# Fitting a nanobody to an ACB domain-containing protein

Target, an ACB domain-containing protein from a viral metagenome: MELNLEQQFQDYVALIKTKDPLPSDSDLLILYGLYKQSTQGDCNTPQPWSIQLAARARWDAWYKNYGMDRNVAMEKYIEKVNELMDEQNGGQ
Starting nanobody, numbered sequentially from its first residue: EVQLVESGGGLVQPGGSLRLSCAASGRTSNIFVMGWYRQAPGKGRELVAGILAHDGRTGYADSVKGRFTISRDNAKNTLYLQMNSLRPEDTAVYYCAFGENNLLNYYGGDYDYWGQGTLVTVSS

The two are predicted to dock like this:
Amino acid sequence: MELNLEQQFQDYVALIKTKDPLPSDSDLLILYGLYKQSTQGDCNTPQPWSIQLAARARWDAWYKNYGMDRNVAMEKYIEKVNELMDEQNGGQ
Amino acid sequence: EVQLVESGGGLVQPGGSLRLSCAASGRTSNIFVMGWYRQAPGKGRELVAGILAHDGRTGYADSVKGRFTISRDNAKNTLYLQMNSLRPEDTAVYYCAFGENNLLNYYGGDYDYWGQGTLVTVSS
């Protein structure tokens, strides 16, 4: 049985949650933006006020991928998770 | 579990300055955002300043821009609010607040831990 891209994407969403220690905040923002692009498409909400820093950091990470095809976003998410998990393994 | 304790509040004349401190203790390694709220008598809470842990980016409410400066000392787990050119409308209880990183959950509010507050009174 061959997994489709959507199933592989969801498996990797679960996989990164097992990483210990968690990735850096910068890497987590990259993953967040790709996740939102993959699941909801282009950013379609107003930019939060600058004082709402956490919400704005999340929004900016999503908006950075504006125009990216959803399947491409899923592939990039999977690639990023593989990169982060390889760093955990130390290249063994 | 993060515990936050504010200090530095008091009575000051208009145009004066105060520096608020927020001492954090407990498990602070997963904090994503830190900020200062205030609540004036009879008003709702207002976020006045914030700072992101990972890159130090700051943000301010329009009402305090140019007068207030948020900063932190990671070695001492302490957040500061330097308040200059104080006005009577700055009178409020000031609260320190910290928020955990929840980016993998894709939901949630920004601030999880709160101090007990410190009173700032700006009066002629």
């Amino acid at each position: 049985m061959e997994l489709n891209l959507e199933q592989q994407f969801q498996d990797y969403v679960a996989l990164i949650k097992t990483k210990d220690p968690l990735p850096s905040d910068s890497d987590l923002l990259i993953l967040y933006g790709l996740y939102k692009q993959s699941t909801q498409g282009d950013c379609n909400t107003p930019q939060p006020w600058s004082i709402q820093l956490a919400a704005r950091a999340r929004w900016d990470a999503w908006y950075k991928n504006y125009g990216m095809d959803r399947n491409v976003a899923m592939e990039k998410y999977i690639e990023k998770v593989n990169e982060l998990m390889d760093e955990q393994n130390g290249g063994q | 579990e993060v515990q936050l304790v504010e200090s530095g509040g008091g009575l000051v004349q208009p145009g004066g300055s105060l520096r608020l401190s927020c001492a954090a203790s407990g498990r602070t390694s997963n904090i994503f955002v830190m900020g200062w709220y205030r609540q004036a008598p009879g008003k709702g809470r207002e976020l006045v300043a914030g700072i992101l842990a990972h890159d130090g980016r700051t943000g301010y409410a329009d009402s305090v821009k140019g007068r207030f400066t948020i900063s932190r000392d990671n070695a001492k787990n302490t957040l500061y609010l330097q308040m200059n050119s104080l006005r009577p409308e700055d009178t409020a209880v000031y609260y320190c607040a910290f928020g955990e990183n929840n980016l993998l959950n894709y939901y949630g509010g920004d601030y999880d831990y709160w101090g007990q507050g410190t009173l700032v009174t700006v009066s002629s």

Every structure and every change in binding described here was computed, not measured at the bench.

## CDR2 and the CDR3 tip

The starting nanobody served as the first working design. The first substitutions were His54→Thr + Tyr106→Trp. In CDR2, the binder's His54 packed on the target's Asp25. In CDR3, the binder's Tyr106 packed on the target's Tyr32 and Tyr35 and hydrogen-bonded to its Tyr77. Computed binding went down, so the starting design was kept. Thr54 still packed on Asp25, but Trp106 kept only Tyr32. The lost polar contact with Tyr77 may have contributed, though the pair can't be separated.

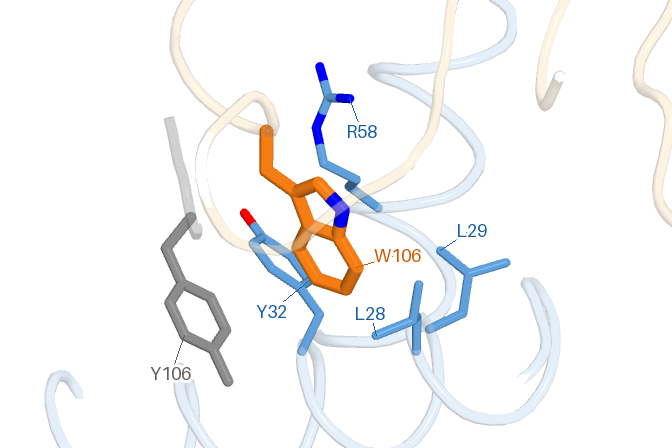
Tyr106→Trp near the target's Leu28, Leu29, Tyr32 and Arg58, with the old side chain in gray, the new one in orange and target residues in blue. Each close-up shows one of several predicted models, with close polar atoms joined by dashes; some don't hold up in repeat predictions, and the text doesn't count them.

The next design carried Ile31→Lys + Asn102→Asp. Ile31, in CDR1, only grazed the target's Asp25, and Asn102, in CDR3, had no lasting contact with the target. This design ranked far lower and was dropped. Lys31 still only grazed Asp25, and Asp102 touched nothing steadily. The contacts do not explain so large a drop, nor show which substitution caused it.

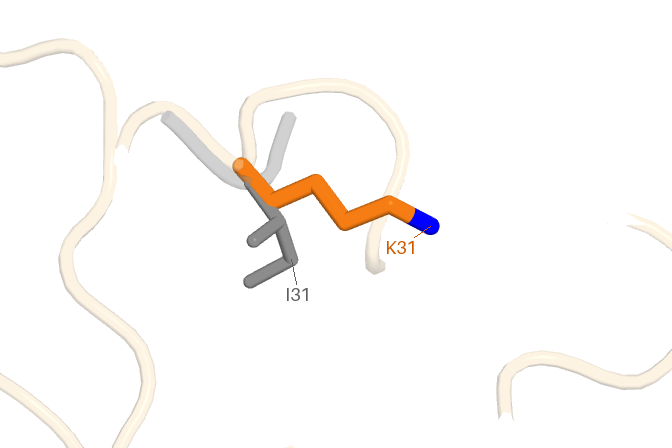
Ile31→Lys in CDR1, with no target residue close enough to be drawn.

Arg57→Tyr came next, alone, in CDR2. Arg57 packed on the target's Leu53 and formed a salt bridge with its Asp60. The modelled interaction got weaker, and Arg57 stayed. Tyr57 still packed on Leu53, while the binder's Phe32 lost its packing on the target's Leu29. A likely reason is charge: tyrosine is neutral and cannot replace the salt bridge to Asp60.

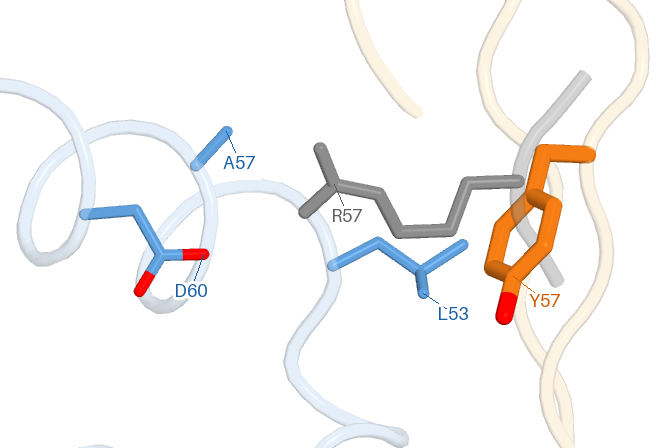
Arg57→Tyr beside the target's Leu53, Ala57 and Asp60.

## The CDR3 arm and the CDR2 edge

Tyr106→Arg returned to the CDR3 residue that packed on the target's Tyr32 and Tyr35 and hydrogen-bonded to Tyr77. Predicted binding was essentially unchanged, and the working design stayed as it was. Arg106 merely brushed Tyr35. Losing most of Tyr106's contacts thus carried no visible predicted cost here, which the contacts alone do not explain.

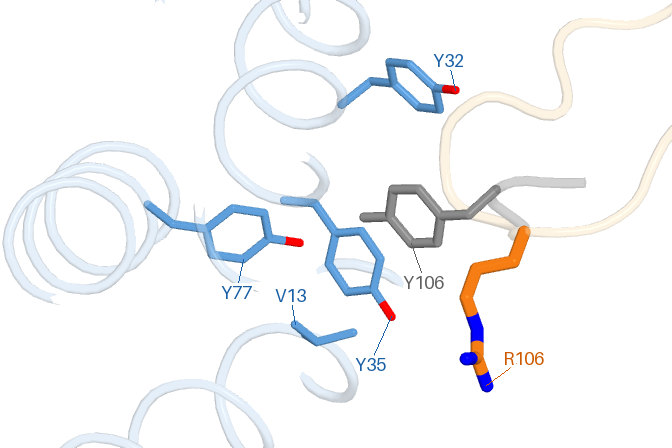
Tyr106→Arg near the target's Val13, Tyr32, Tyr35 and Tyr77.

Another design combined Tyr106→Val + Asp110→Ile. Tyr106 had the contacts just described; Asp110, also in CDR3, packed on the target's Ala54 and formed a salt bridge with its Arg58. The pair was predicted to be very harmful and was not kept. Val106 had no steady contact, and Ile110 kept only the packing on Ala54. Isoleucine carries no charge to pair with Arg58, a plausible part of the loss, but the two substitutions were made together.

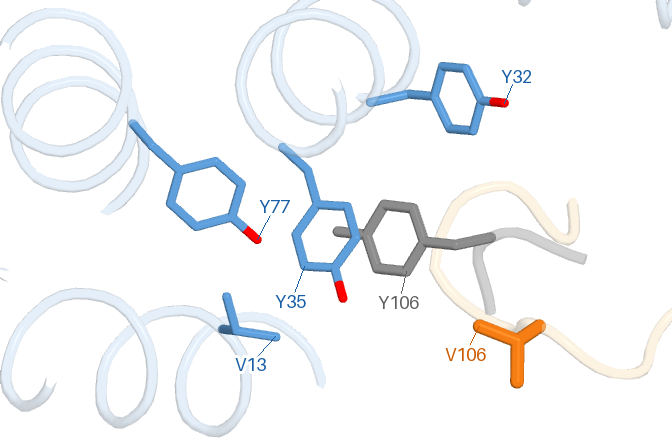
Tyr106→Val near the target's Val13, Tyr32, Tyr35 and Tyr77.

Arg57→Trp put a larger aromatic ring at the CDR2 position that packed on Leu53 and paired with Asp60. Computed binding fell steeply, and the arginine was retained. The model did not settle on a reliable placement, so the new contacts cannot be read. Like tyrosine, tryptophan lacks the positive charge that suits Asp60, which may account for some of the drop.

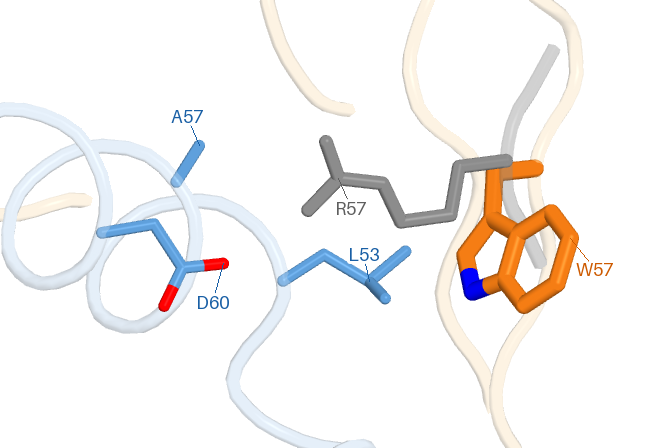
Arg57→Trp beside the target's Leu53, Ala57 and Asp60.

Leu103→Ser tested a small polar side chain in CDR3, where Leu103 packed on the target's Leu28, Leu29, Tyr32 and Arg58. The design ranked about level with the working design, which was left alone. Ser103 still packed on Leu28 and Tyr32, and the binder's Asn101 newly packed on Leu28. That added packing may have offset the smaller side chain.

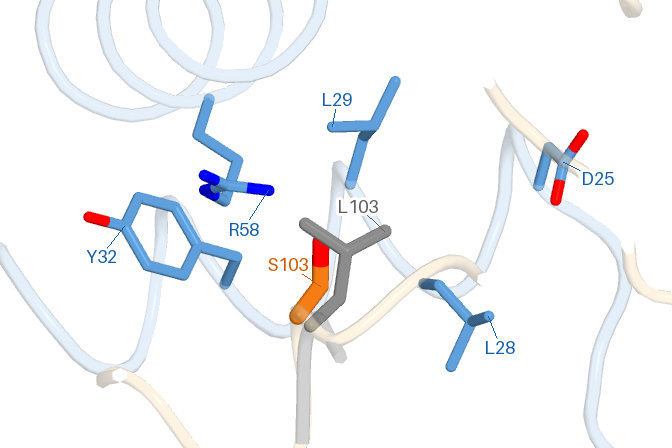
Leu103→Ser near the target's Asp25, Leu28, Leu29, Tyr32 and Arg58.

Tyr106→Asp replaced the same tyrosine, with its packing on Tyr32 and Tyr35 and its hydrogen bond to Tyr77, by a short acid. It was predicted to be harmless, neither gaining nor losing noticeably, and was not carried forward. Asp106 had no steady target contact. As with arginine, the lost contacts did not translate into a predicted penalty, and the reason remains unclear.

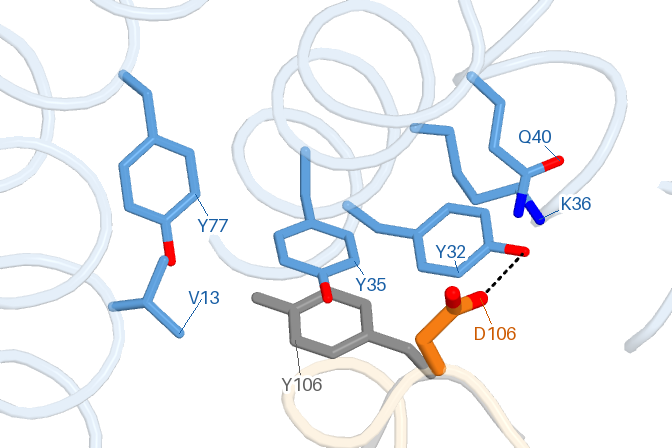
Tyr106→Asp near the target's Val13, Tyr32, Tyr35, Lys36, Gln40 and Tyr77.

Ile51→Glu changed a CDR2 residue that only grazed the target's Leu53. Predicted binding was unchanged, and Ile51 remained. Glu51 also made only slight contact with Leu53. With so little interaction before or after, a neutral result is unsurprising.

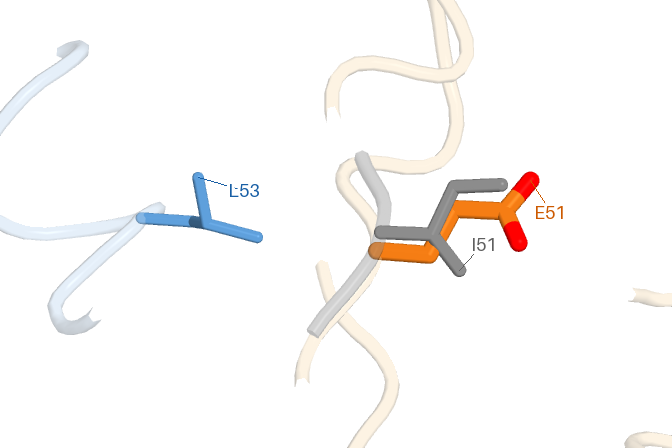
Ile51→Glu beside the target's Leu53.

## CDR1 Phe32 and its surroundings

Phe32→Val shortened a CDR1 side chain that packed on the target's Asp25, Leu29 and Ala54. The modelled interaction became far weaker, so Phe32 was kept. No dependable placement emerged for Val32, leaving its contacts unknown. Valine is smaller and has no aromatic ring, so it probably cannot cover the same surface.

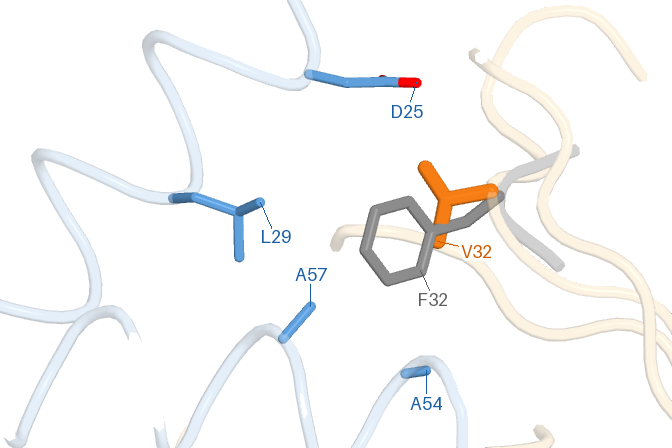
Phe32→Val near the target's Asp25, Leu29, Ala54 and Ala57.

Phe32→Leu offered a larger greasy side chain at the same place, against the same Asp25, Leu29 and Ala54. This design, too, ranked far lower and was set aside. Its modelled position was again too uncertain to read. Since leucine is hydrophobic but not aromatic, the result suggests that greasiness alone is not enough here.

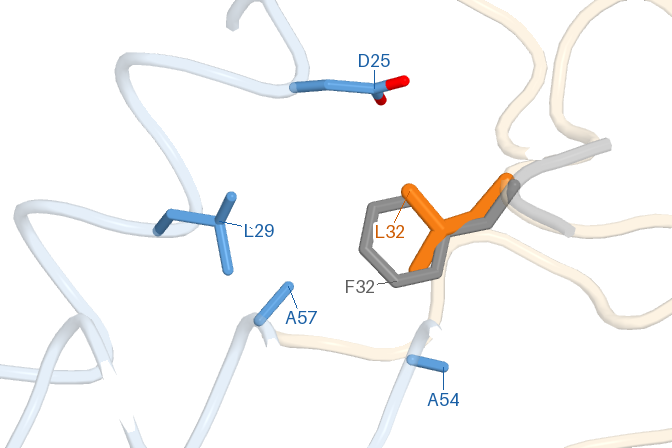
Phe32→Leu near the target's Asp25, Leu29, Ala54 and Ala57.

A paired design carried Ile51→Arg + Gly59→Asp, both in CDR2. Ile51 grazed the target's Leu53; Gly59 made slight contact with the target's Ser50, Ile51 and Leu53. Computed binding went up, and both substitutions entered the working design. Arg51 still only grazed Leu53. Asp59 packed on Ser50 and Ile51, hydrogen-bonded to Ser50, and its side chain also hydrogen-bonded to the backbone of Ile51. Glycine has no side chain to do this, so Asp59 plausibly helped, but the pair leaves each share unsettled.

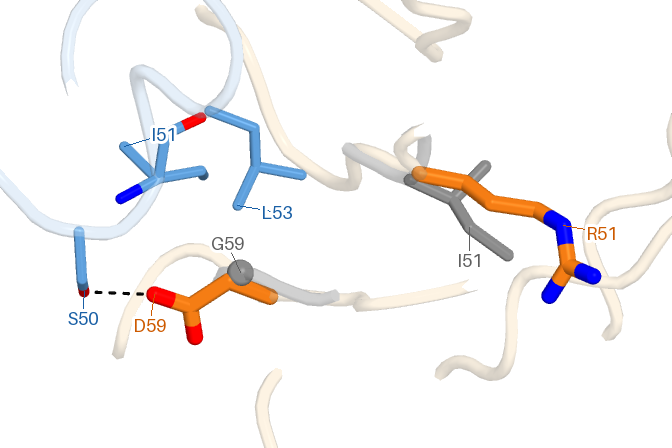
Gly59→Asp and Ile51→Arg near the target's Ser50, Ile51 and Leu53.

On that new working design, Ile31→Asp + Leu103→Ile were tried together. Ile31 grazed the target's Asp25, and Leu103 packed on Leu28, Leu29, Tyr32 and Arg58. Predicted binding was severely reduced, and neither was kept. Asp31 still grazed Asp25; Ile103 lost Arg58 but held the other three, while the binder's Asn101 gained packing on Leu28. These modest contact changes do not explain the size of the fall or assign it to either substitution.

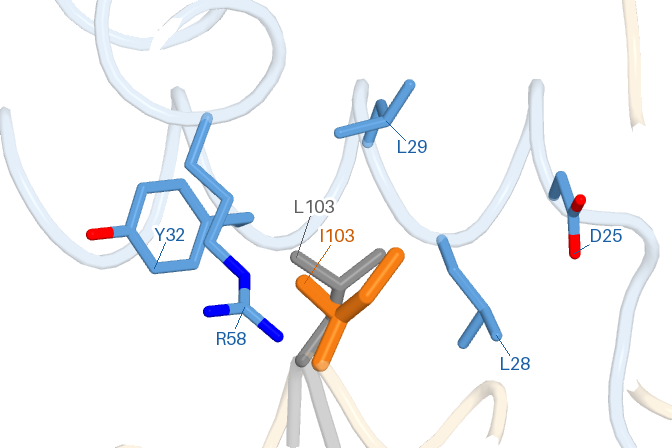
Leu103→Ile near the target's Asp25, Leu28, Leu29, Tyr32 and Arg58.

## The CDR3 core and its flanks

Leu103→Phe placed an aromatic ring where leucine packed on the target's Leu28, Leu29, Tyr32 and Arg58. It was predicted to be helpful, and Phe103 joined Arg51 and Asp59 in the working design. Phe103 packed on the same four residues. Elsewhere in the binder, Val33 gained packing on Leu53, Asn101 on Leu28, and Asn102 a hydrogen bond to Arg58; His54 lost its packing on Asp25, and Arg57 on Leu53. The larger aromatic surface probably suits this mostly hydrophobic patch.

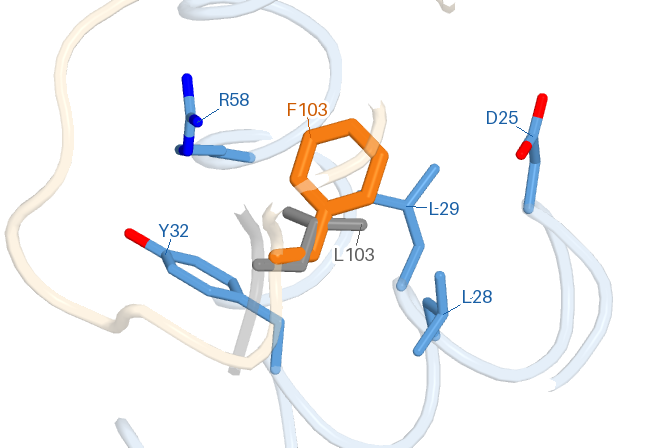
Leu103→Phe near the target's Asp25, Leu28, Leu29, Tyr32 and Arg58.

Tyr106→Phe removed only the hydroxyl from the residue that packed on Tyr32 and Tyr35 and hydrogen-bonded to Tyr77. Computed binding went down, and Tyr106 stayed. Phe106 kept the packing but not the hydrogen bond. The binder also lost Val33's packing on Leu53 and two hydrogen bonds to Arg58, from Asn102 and from the backbone of Gly109. Losing the hydroxyl's polarity is a likely contributor, although the wider shifts may matter as well.

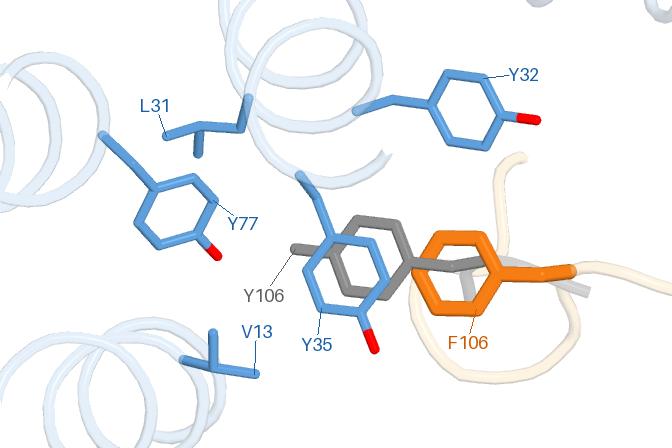
Tyr106→Phe near the target's Val13, Leu31, Tyr32, Tyr35 and Tyr77.

Phe32→Asn + Tyr107→Leu spanned CDR1 and CDR3. In the working design, Phe32 packed on the target's Asp25, Ala54 and Ala57, while Tyr107 lightly touched Tyr35, Lys36 and Gln40. The pair was predicted to be strongly harmful and was rejected. Neither new side chain had a trustworthy placement. Asparagine lacks phenylalanine's hydrophobic ring, which fits the loss, but the contribution of Leu107 is unknown.

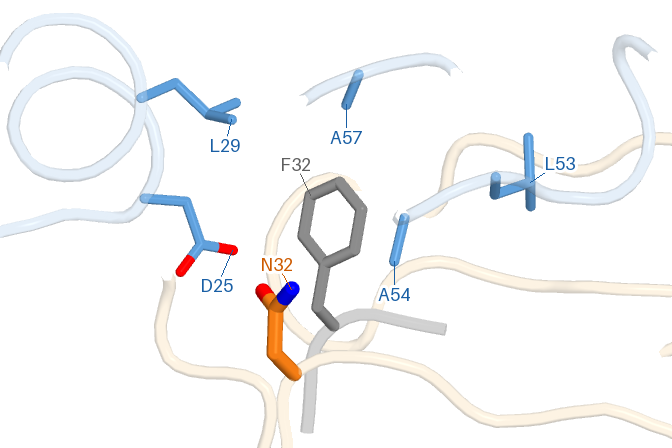
Phe32→Asn near the target's Asp25, Leu29, Leu53, Ala54 and Ala57.

Gly50→Ala + Leu104→Ile altered CDR2 and CDR3. Gly50 slightly touched the target's Ile51 and Leu53; Leu104 packed on Ile16, Lys17, Leu28 and Leu31. This design ranked lower and was not adopted. Ala50 gained packing on Leu53, but Ile104 kept only Lys17, and Gly109's backbone lost its hydrogen bond to Arg58. The reduced hydrophobic contact around residue 104 may explain the drop, though the pair was not separated.

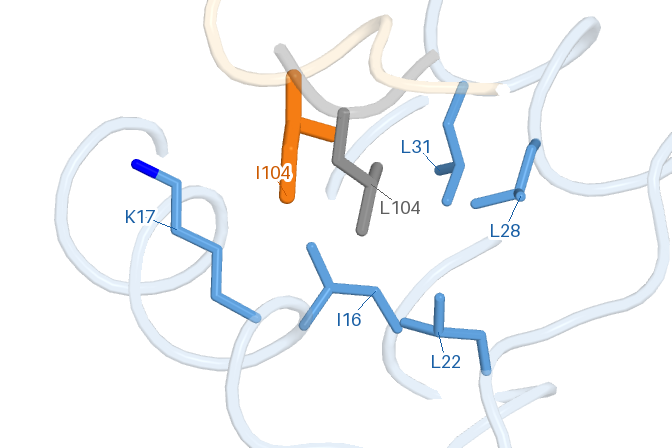
Leu104→Ile near the target's Ile16, Lys17, Leu22, Leu28 and Leu31.

Asp110→Gly removed a CDR3 side chain that packed on the target's Ala54 and Ala55, hydrogen-bonded to the backbone of Ala55 and formed a salt bridge with Arg58. Predicted binding was greatly reduced, and Asp110 was retained. Gly110 barely met Ala54, and Gly109's backbone hydrogen bond to Arg58 disappeared too. The simplest inference is that losing the negative charge opposite Arg58 was costly.

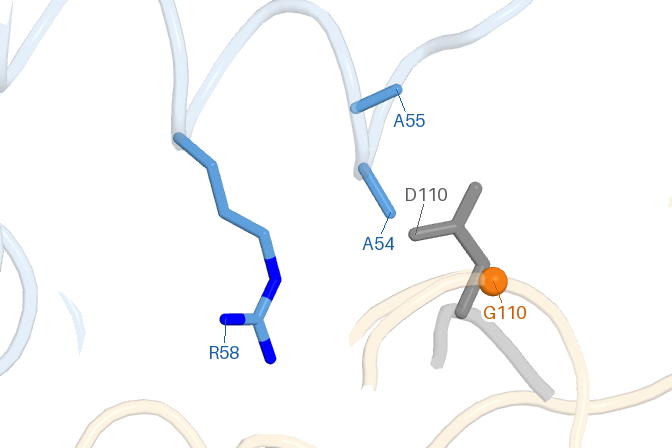
Asp110→Gly near the target's Ala54, Ala55 and Arg58.

Gly108→Ala added a single methyl group in CDR3, where Gly108 made slight contact with the target's Arg58. Predicted binding held steady, so glycine was left in place. Ala108 touched Arg58 just as lightly, consistent with a small change at a marginal contact.

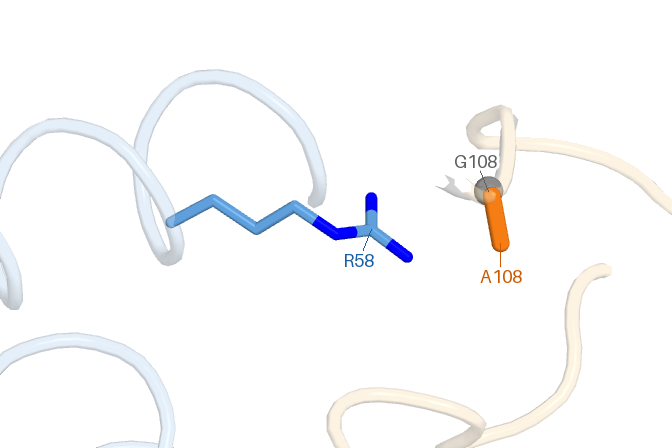
Gly108→Ala beside the target's Arg58.

The best design overall was therefore the one combining Ile51→Arg, Gly59→Asp and Leu103→Phe, predicted to bind far better than the starting nanobody.

Final design: EVQLVESGGGLVQPGGSLRLSCAASGRTSNIFVMGWYRQAPGKGRELVAGRLAHDGRTDYADSVKGRFTISRDNAKNTLYLQMNSLRPEDTAVYYCAFGENNFLNYYGGDYDYWGQGTLVTVSS

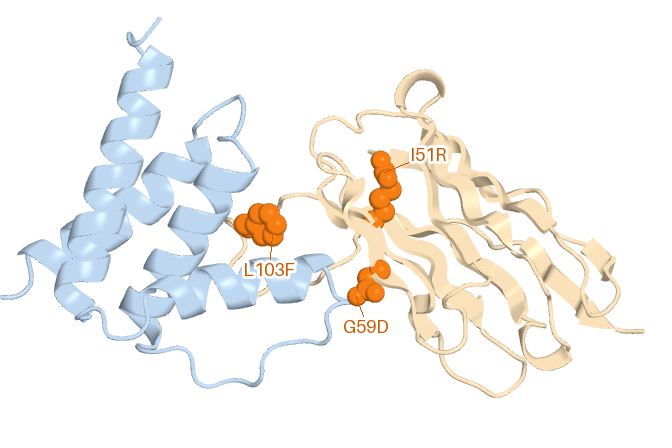
The whole final complex, with the target in pale blue, the binder in pale orange, and the changed side chains Arg51, Asp59 and Phe103 as orange spheres.

## What this target wants from a binder

The predictions favor an aromatic, hydrophobic side chain at binder position 32, against the target's Asp25, Ala54 and Ala57. Valine and leucine each brought a large predicted loss there, as did asparagine paired with a change at 107. Other aromatic residues were not tried.

They also favor a negative charge at position 110, facing the target's Arg58. Glycine alone was strongly unfavorable, and isoleucine failed in a pair. At position 103, phenylalanine did better than leucine against Leu28, Leu29, Tyr32 and Arg58. Serine was tolerated, while isoleucine appeared only in a pair that did much worse.

On the CDR2 edge, Asp59 offers polar contacts to Ser50 and Ile51, but its benefit was seen only together with Arg51. Arginine at 57 was preferred to tyrosine or tryptophan in the starting design, consistent with a positive charge near Asp60. Its role in the final design is less certain, since its packing on Leu53 was lost along the way.

Tyrosine remains the safest choice at 106. Removing just its hydroxyl lowered predicted binding, yet arginine and aspartate were harmless in the starting design, so its contacts do not tell the whole story. Leu104 is worth keeping for its hydrophobic packing, with the caution that isoleucine was tested only alongside Ala50. Charged residues at 31 are best avoided for now: lysine and aspartate both appeared in much weaker designs, but each had a partner that could share the blame.